The target is an antitoxin SocA-like Panacea domain-containing protein from Campylobacterales, possibly just one domain of it.

Target sequence: MKASDVAKYILKNSSKRLSNLELQKTLYFAEVDFIKEHKKSLIDDNFEAWQFGPVVRDVYMEYRDYGANSIDVPDNQEKLDLSDAEKETIAKTIKQCNNKSYWDLVGETHREGGAWDKTYQKGQKKIIDKELIRKEAK

Starting minibinder sequence: MTLEEVLDFVKKNFSKPVYKFLKEVLEDIEKGNSEEAKIEKELLAAAFKSNLSEKEKILKKLVFKLFG

The two are predicted to dock like this:
Amino acid sequence: MKASDVAKYILKNSSKRLSNLELQKTLYFAEVDFIKEHKKSLIDDNFEAWQFGPVVRDVYMEYRDYGANSIDVPDNQEKLDLSDAEKETIAKTIKQCNNKSYWDLVGETHREGGAWDKTYQKGQKKIIDKELIRKEAK
Amino acid sequence: MTLEEVLDFVKKNFSKPVYKFLKEVLEDIEKGNSEEAKIEKELLAAAFKSNLSEKEKILKKLVFKLFG
């Protein structure tokens, strides 16, 4: 799936309104959780290692005008075509992320030896190799 | 309240990845008024709007006291 479509689905189905930072973490864990459960990628787009965590650039830029503020729930006129497997994983990931503090999520995304940690260089915003994400998803 | 005192609190109460992250961000903010430091300060404030544990509420107060 395109990350922008997964992001819209997350925003429509989250029990709380999300900032751009919170959205990026939920996107990343949805990818990790889907790989754990189904052994294939959910999201076609690359994640980059930014200072505040893994980010899909196009999604970050789509919502950049919100700054630090919560993102408005998207217009319900657009229909997203997700499988039952995709919906089930994303719903679980949303609940898990919404029940953790942002700082718990930072601890998980920045964990020593993880995909972000192995890629991050200050100021570089390098693409995280998909194999590193697959290894983290084990 | 000094940066060193805040970082000591983080080191004692948070995971190593969170300590490394906050050390980098807080040191950047203390060094100056660059556009990068302003962005880091705004993003850090946004991160404190999440659901916070008791130790995270303390961290929020220390960080805002340091730079407020």

All structures and binding effects described here are predicted by computation, not measured at the bench.

## Mutant 1: Leu44Ile + Phe48Val

In the starting design, our first template, Leu44 and Phe48 of helix 3 both rest against target Trp103. With Leu44Ile + Phe48Val in place, the binder is predicted to outperform the template.

Val48 stays on Trp103, while Ile44 meets target Phe52 instead, and binder Phe14 and Val18 also reach Trp103. Packing may be better shared between the two aromatic rings, though neither mutation can be credited alone. This mutant becomes the template.

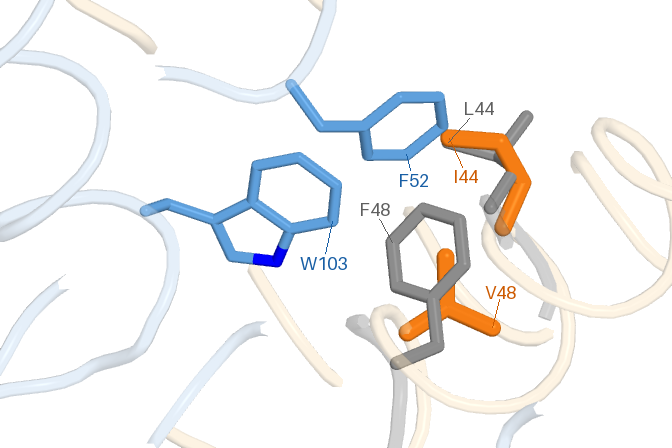
Leu44Ile + Phe48Val beside target Phe52 and Trp103, with old side chains gray, new ones orange and target residues blue. Throughout, dashed lines are the polar contacts of just the one model drawn; the text goes by what most predictions agree on, which may be fewer bonds.

## Mutant 2: Glu24Val

Binder Glu24, in helix 2, hydrogen-bonds to target Gln51 and Tyr120 and lies against Tyr120 and Lys122. The predicted result for Glu24Val is a large setback.

Valine only grazes Gln51, and binder Asp28 loses its own hydrogen bond to that residue. A short, nonpolar side chain probably cannot hold this polar network together, so Glu24 stays.

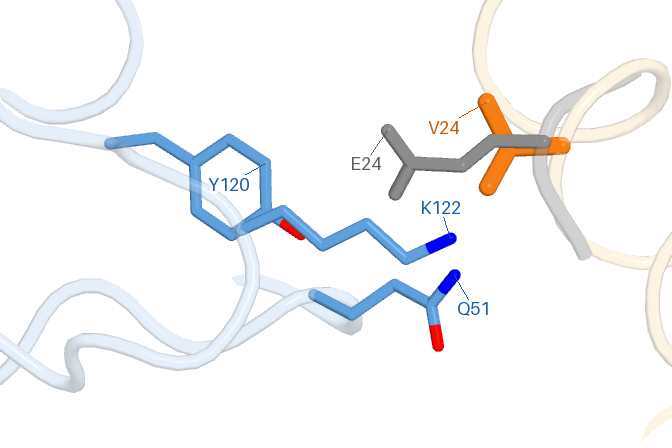
Glu24Val with target Gln51, Tyr120 and Lys122.

## Mutant 3: Leu22Ile + Asp28Glu + Leu43Ile

In binder helix 2, Leu22 touches target Trp103, and Asp28 bonds to target Gln51 and Lys122. Leu43, in helix 3, contacts target Leu21, Phe52 and Ala68. If these three mutations are introduced, the computed verdict is severe impairment.

Most of those contacts survive, but Ile43 misses Ala68, and binder Ile44 comes off Phe52. Even conservative swaps seem able to upset the fit, although the culprit is not isolated. None is kept.

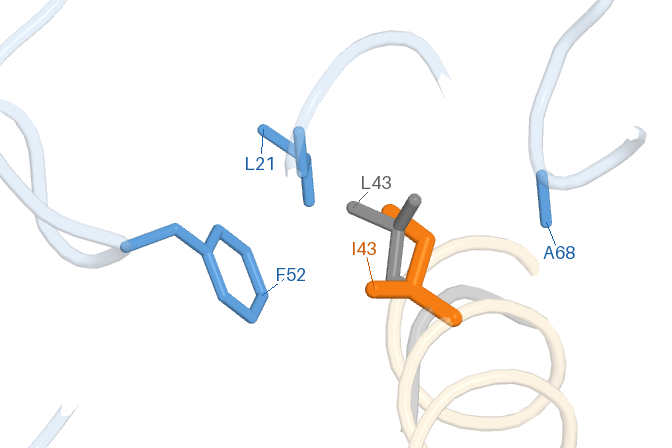
Leu43Ile with target Leu21, Phe52 and Ala68.

## Mutant 4: Glu40Lys

Binder Glu40, in helix 3, hydrogen-bonds to target Gln51. For the Glu40Lys mutant, the predicted strength of binding grows.

Lysine also bonds to Gln51, whose amide can both donate and accept, and it adds packing against target Phe52. Its longer aliphatic stem is a plausible source of the gain. Lys40 joins the template.

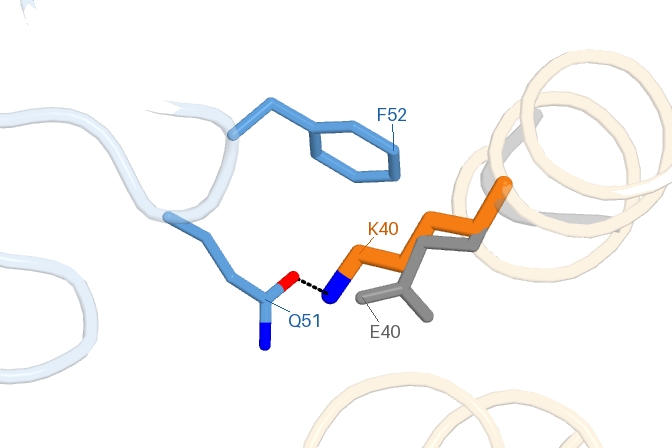
Glu40Lys with target Gln51 and Phe52.

## Mutant 5: Leu52Lys

Binder Leu52, in the loop after helix 3, leans on target Lys100 and Ser101. Leu52Lys, when placed in the template, shifts modelled binding sharply for the worse.

The lysine finds no lasting partner, and the binder changes position on the target. Leucine may help seat the loop, whereas a positive charge could be unwelcome near target Lys100. Leu52 is retained.

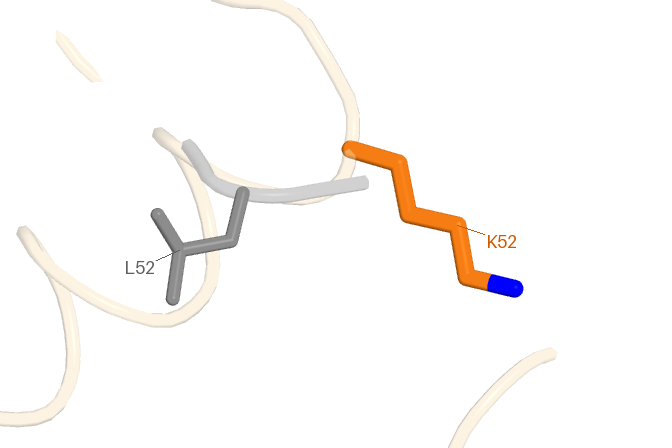
Leu52Lys, with the old binder overlaid on the new pose and no target residue near enough to draw.

## Mutant 6: Phe21Ala + Ala47Trp

Binder Phe21, in helix 2, nestles among target Gln51, Phe52, Trp103, Val106 and His110. Ala47, in helix 3, touches target Tyr102 and Trp103. With Phe21Ala + Ala47Trp in place, the binder is expected to fall far short of the template.

Ala21 merely brushes Val106 and His110, Trp47 contacts only Trp103, and the binder shifts. Emptying one hydrophobic site while crowding another is the likely problem, though either could dominate. Both mutations are dropped.

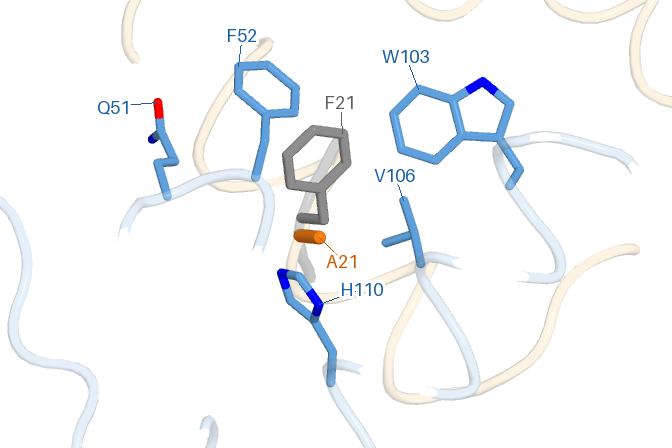
Phe21Ala with target Gln51, Phe52, Trp103, Val106 and His110.

## Mutant 7: Ala47Gly + Val48Phe + Ser50Asp

At the end of binder helix 3, Ala47 contacts target Tyr102 and Trp103, and Val48 contacts Trp103. The loop's Ser50 only skims target residues Ser101 to Trp103. In summary, these three mutations are a predicted improvement.

The Gly47 backbone hydrogen-bonds to Trp103, and the restored Phe48 packs against that ring. Asp50 forms a salt bridge with target Lys16, despite sitting near the like-charged target Glu22. Binder Lys49 also engages target Glu22 and Ser70. Losing the methyl group at 47 may let this segment settle closer, but the credit belongs to the set. All three enter the template.

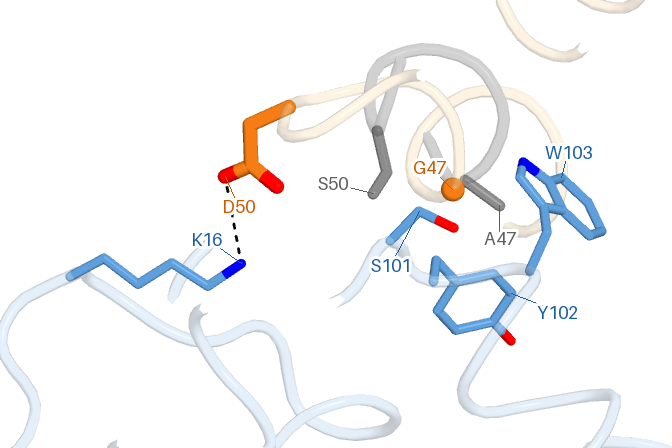
Ser50Asp and Ala47Gly with target Lys16, Ser101, Tyr102 and Trp103.

## Mutant 8: Pro17His + Leu22Val + Glu56Lys

In binder helix 2, Pro17 rests on target His110 and Arg111, and Leu22 on target Trp103. Glu56, in helix 4, bonds to target Ser101 and touches Trp103 near Asp104. Introducing all three mutations is predicted to impair binding heavily.

His17 adds hydrogen bonds to the backbone of target His110 and Glu112, and Val22 and Lys56 both still touch Trp103. Elsewhere, binder Ile44 leaves target Phe52 and binder Asp50 loses its salt bridge. These indirect losses may outweigh the new bonds. The template is unchanged.

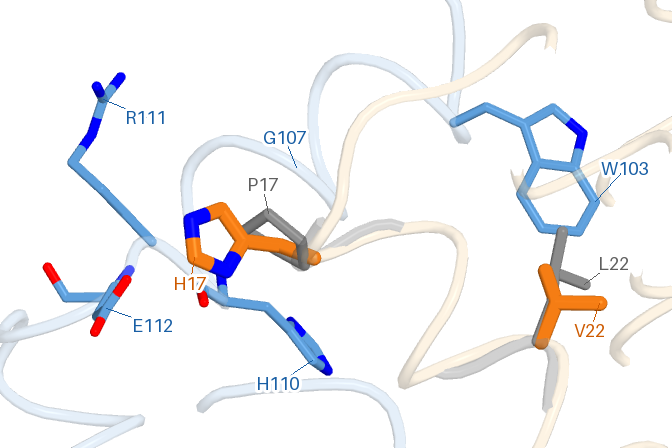
Pro17His and Leu22Val with target Trp103, Gly107, His110, Arg111 and Glu112.

## Mutant 9: Asn51Val

Asn51, in the binder's loop, hydrogen-bonds to the backbone of target Asn98 and Lys100 and lies against Lys100 and Ser101. For Asn51Val, computed binding strength holds at about the same level.

Valine makes no stable target contact, while binder Val18 regains target Trp103. That may compensate, or the loop's hydrogen bonds may be worth little more than bonds to water. The template keeps Asn51.

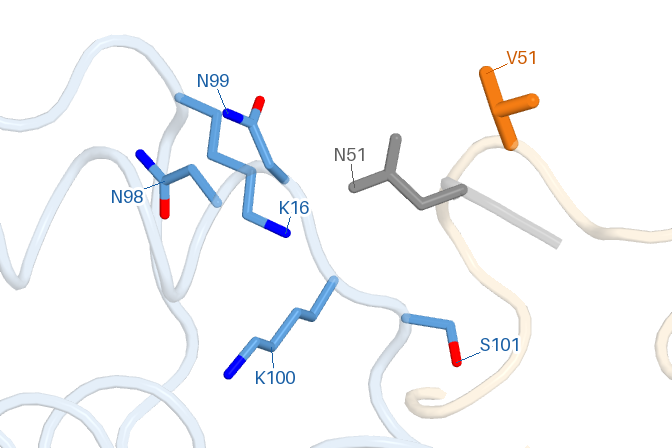
Asn51Val with target Lys16, Asn98, Asn99, Lys100 and Ser101.

## Mutant 10: Phe21Leu + Gly47Asn + Lys49Arg

Binder Phe21 contacts target Phe52, Trp103, Val106 and His110. The binder's Gly47 backbone bonds to Trp103, and its loop residue Lys49 to target Glu22 and Ser70. Placed in the template, these mutations shift predicted binding unfavorably.

The new leucine touches only target Gln51 and Val106. Asn47 preserves the backbone bond, and Arg49 holds Ser70 but loses the Glu22 salt bridge. Lost aromatic packing is a reasonable suspect, though it is not tested alone. The set is discarded.

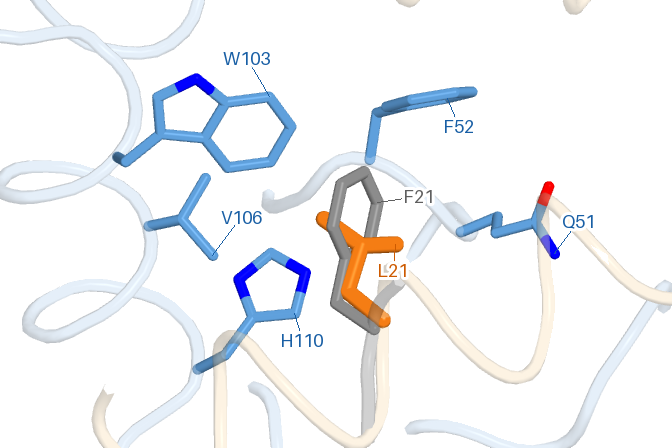
Phe21Leu with target Gln51, Phe52, Trp103, Val106 and His110.

## Mutant 11: Pro17His

Binder Pro17, which sits against target His110 and Arg111, now changes by itself. With Pro17His in place, the binder is predicted to underperform the template.

Histidine keeps both contacts and adds packing and a backbone hydrogen bond at target Glu112, so the local contacts do not explain the decline. Perhaps proline's rigidity helps shape the start of helix 2. Pro17 stays.

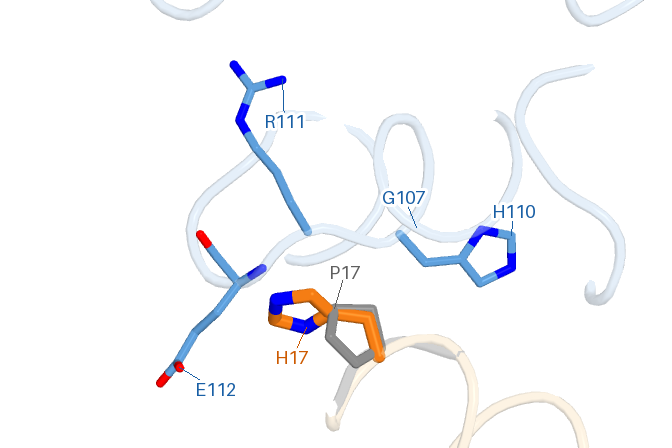
Pro17His with target Gly107, His110, Arg111 and Glu112.

## Mutant 12: Glu56Val

Binder Glu56 bonds to target Ser101 and touches Trp103, but puts its negative charge near target Asp104. Glu56Val comes out as a neutral change in predicted binding.

Valine keeps the Trp103 contact, and binder Phe14 and Val18 return to that ring. Extra packing and relief from repulsion may offset the missing hydrogen bond. The mutation is not adopted.

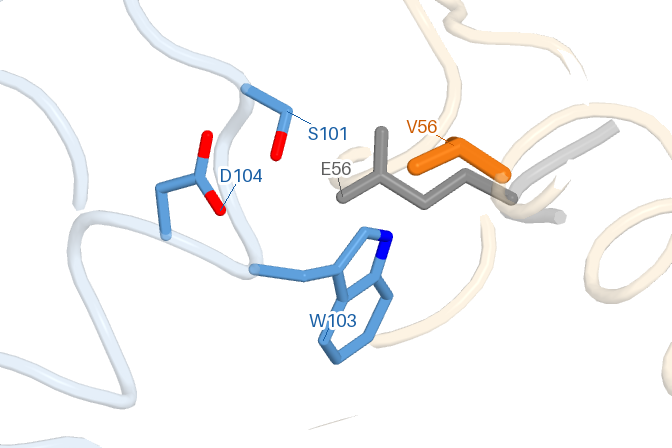
Glu56Val with target Ser101, Trp103 and Asp104.

## Mutant 13: Val25Tyr + Leu43His

Binder Val25, in helix 2, lies against target Gln51 and Phe52, and binder Leu43 against target Leu21, Phe52 and Ala68. If Val25Tyr + Leu43His is introduced, the expected verdict for binding is impairment.

Both new residues lose Phe52 while keeping their other partners, and binder Ile44 loses it too. These more polar rings probably fit around Phe52 less well than aliphatic side chains do. Neither is carried forward.

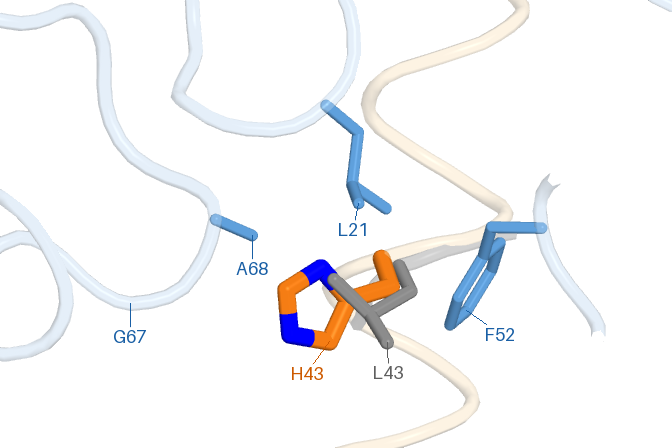
Leu43His with target Leu21, Phe52, Gly67 and Ala68.

## Mutant 14: Glu56Leu

Binder Glu56, next to target Ser101, Trp103 and Asp104, is changed to a larger hydrophobic residue this time. For Glu56Leu, the modelled strength of binding stays about the same.

Leucine touches Trp103 without bonding to Ser101, just as valine does. This suggests that the hydrogen bond is dispensable when the nearby charge repulsion goes with it. Glu56 remains in the template.

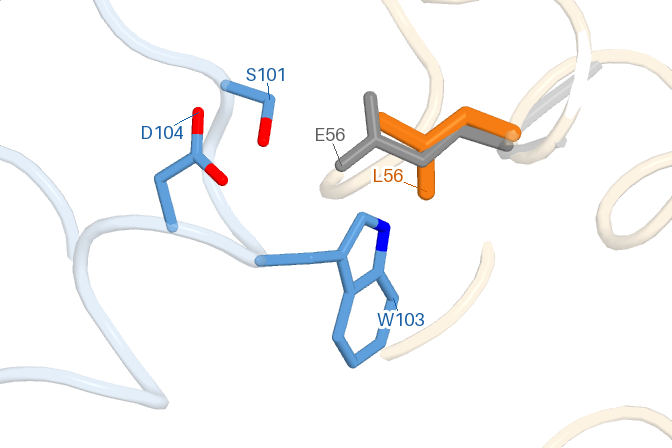
Glu56Leu with target Ser101, Trp103 and Asp104.

## Mutant 15: Asp50Asn

Asp50, in the binder's loop, pairs with target Lys16 while lying close to target Glu22. Asp50Asn, when placed in the template, leaves predicted binding roughly where it was.

Asparagine makes only glancing contact with target Lys16 and Ser101. Binder Lys49 loses its salt bridge to Glu22, while binder Lys20 gains one to target Glu112. The electrostatic gains and losses may cancel, which hints that the charge at 50 is not essential to mutant 7's gain. Asp50 is kept.

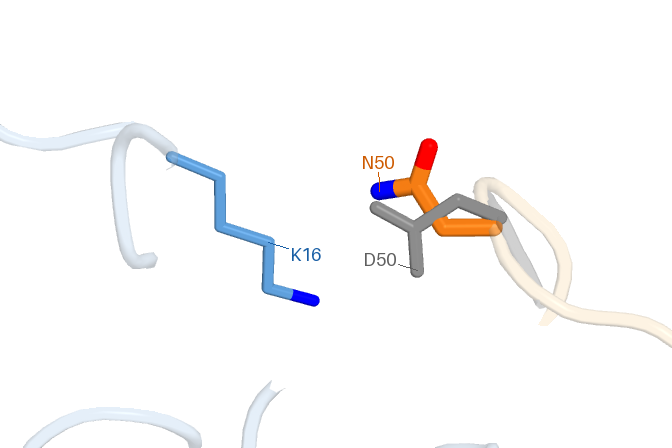
Asp50Asn with target Lys16.

## Mutant 16: Val25Asp + Gly47Tyr + Lys49Arg

Binder Val25 touches target Gln51 and Phe52, Gly47 bonds through its backbone to target Trp103, and Lys49 engages target Glu22 and Ser70. With all three mutations in place, the binder is predicted to do far worse than the template.

Tyr47 and Arg49 both add contacts. Asp25, however, gives up Phe52 and hydrogen-bonds to Gln51, while binder Glu24 and Asp28 lose their bonds to it. A carboxylate beside a hydrophobic patch is probably costly, and bulk at 47 may contribute. The template stands.

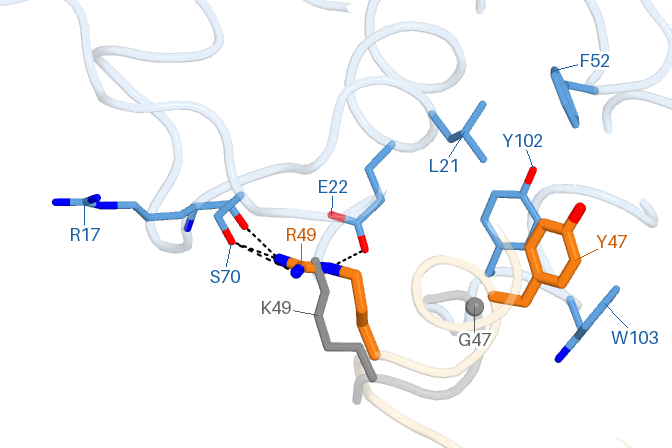
Lys49Arg and Gly47Tyr with target Arg17, Leu21, Glu22, Phe52, Ser70, Tyr102 and Trp103.

## The final design and what the target wants

The best design overall is mutant 7, which is predicted to bind far better than the start and has a confidently modelled interface. It carries Glu40Lys + Leu44Ile + Ala47Gly + Ser50Asp, with position 48 back at its original phenylalanine.

Final sequence: MTLEEVLDFVKKNFSKPVYKFLKEVLEDIEKGNSEEAKIKKELIAAGFKDNLSEKEKILKKLVFKLFG

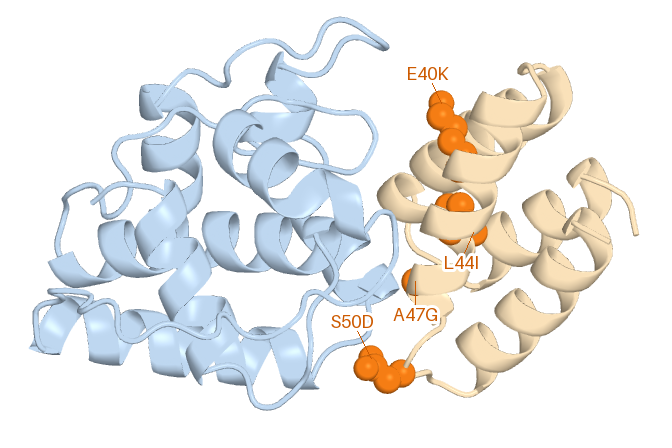
The final complex, with the target pale blue, the binder pale orange and side chains that differ from the start as orange spheres.

The predictions favor a close hydrophobic fit around target Phe52 and Trp103. On the binder, that means an aromatic Phe21, aliphatic Leu22, Val25, Leu43 and Ile44, a hydrophobic residue at 48, and a very small one at 47. These preferences come from combined mutations, so each is tentative on its own.

Single mutations give firmer support to Pro17 and Leu52 at the edges of the site, to Glu24 against target Gln51 and Tyr120, and to lysine over glutamate at 40. Binder Asp28 and Lys49 add salt bridges to target Lys122 and Glu22, respectively. There is more freedom at binder positions 50, 51 and 56, where the uncharged replacements tried change little.

The predictions disfavor designs that shrink Phe21, put bulk at 47, make 24 nonpolar, or bring charged or polar side chains to 25, 43 or 52. They also caution against chasing extra contacts, since several mutants gain hydrogen bonds and still lose predicted affinity.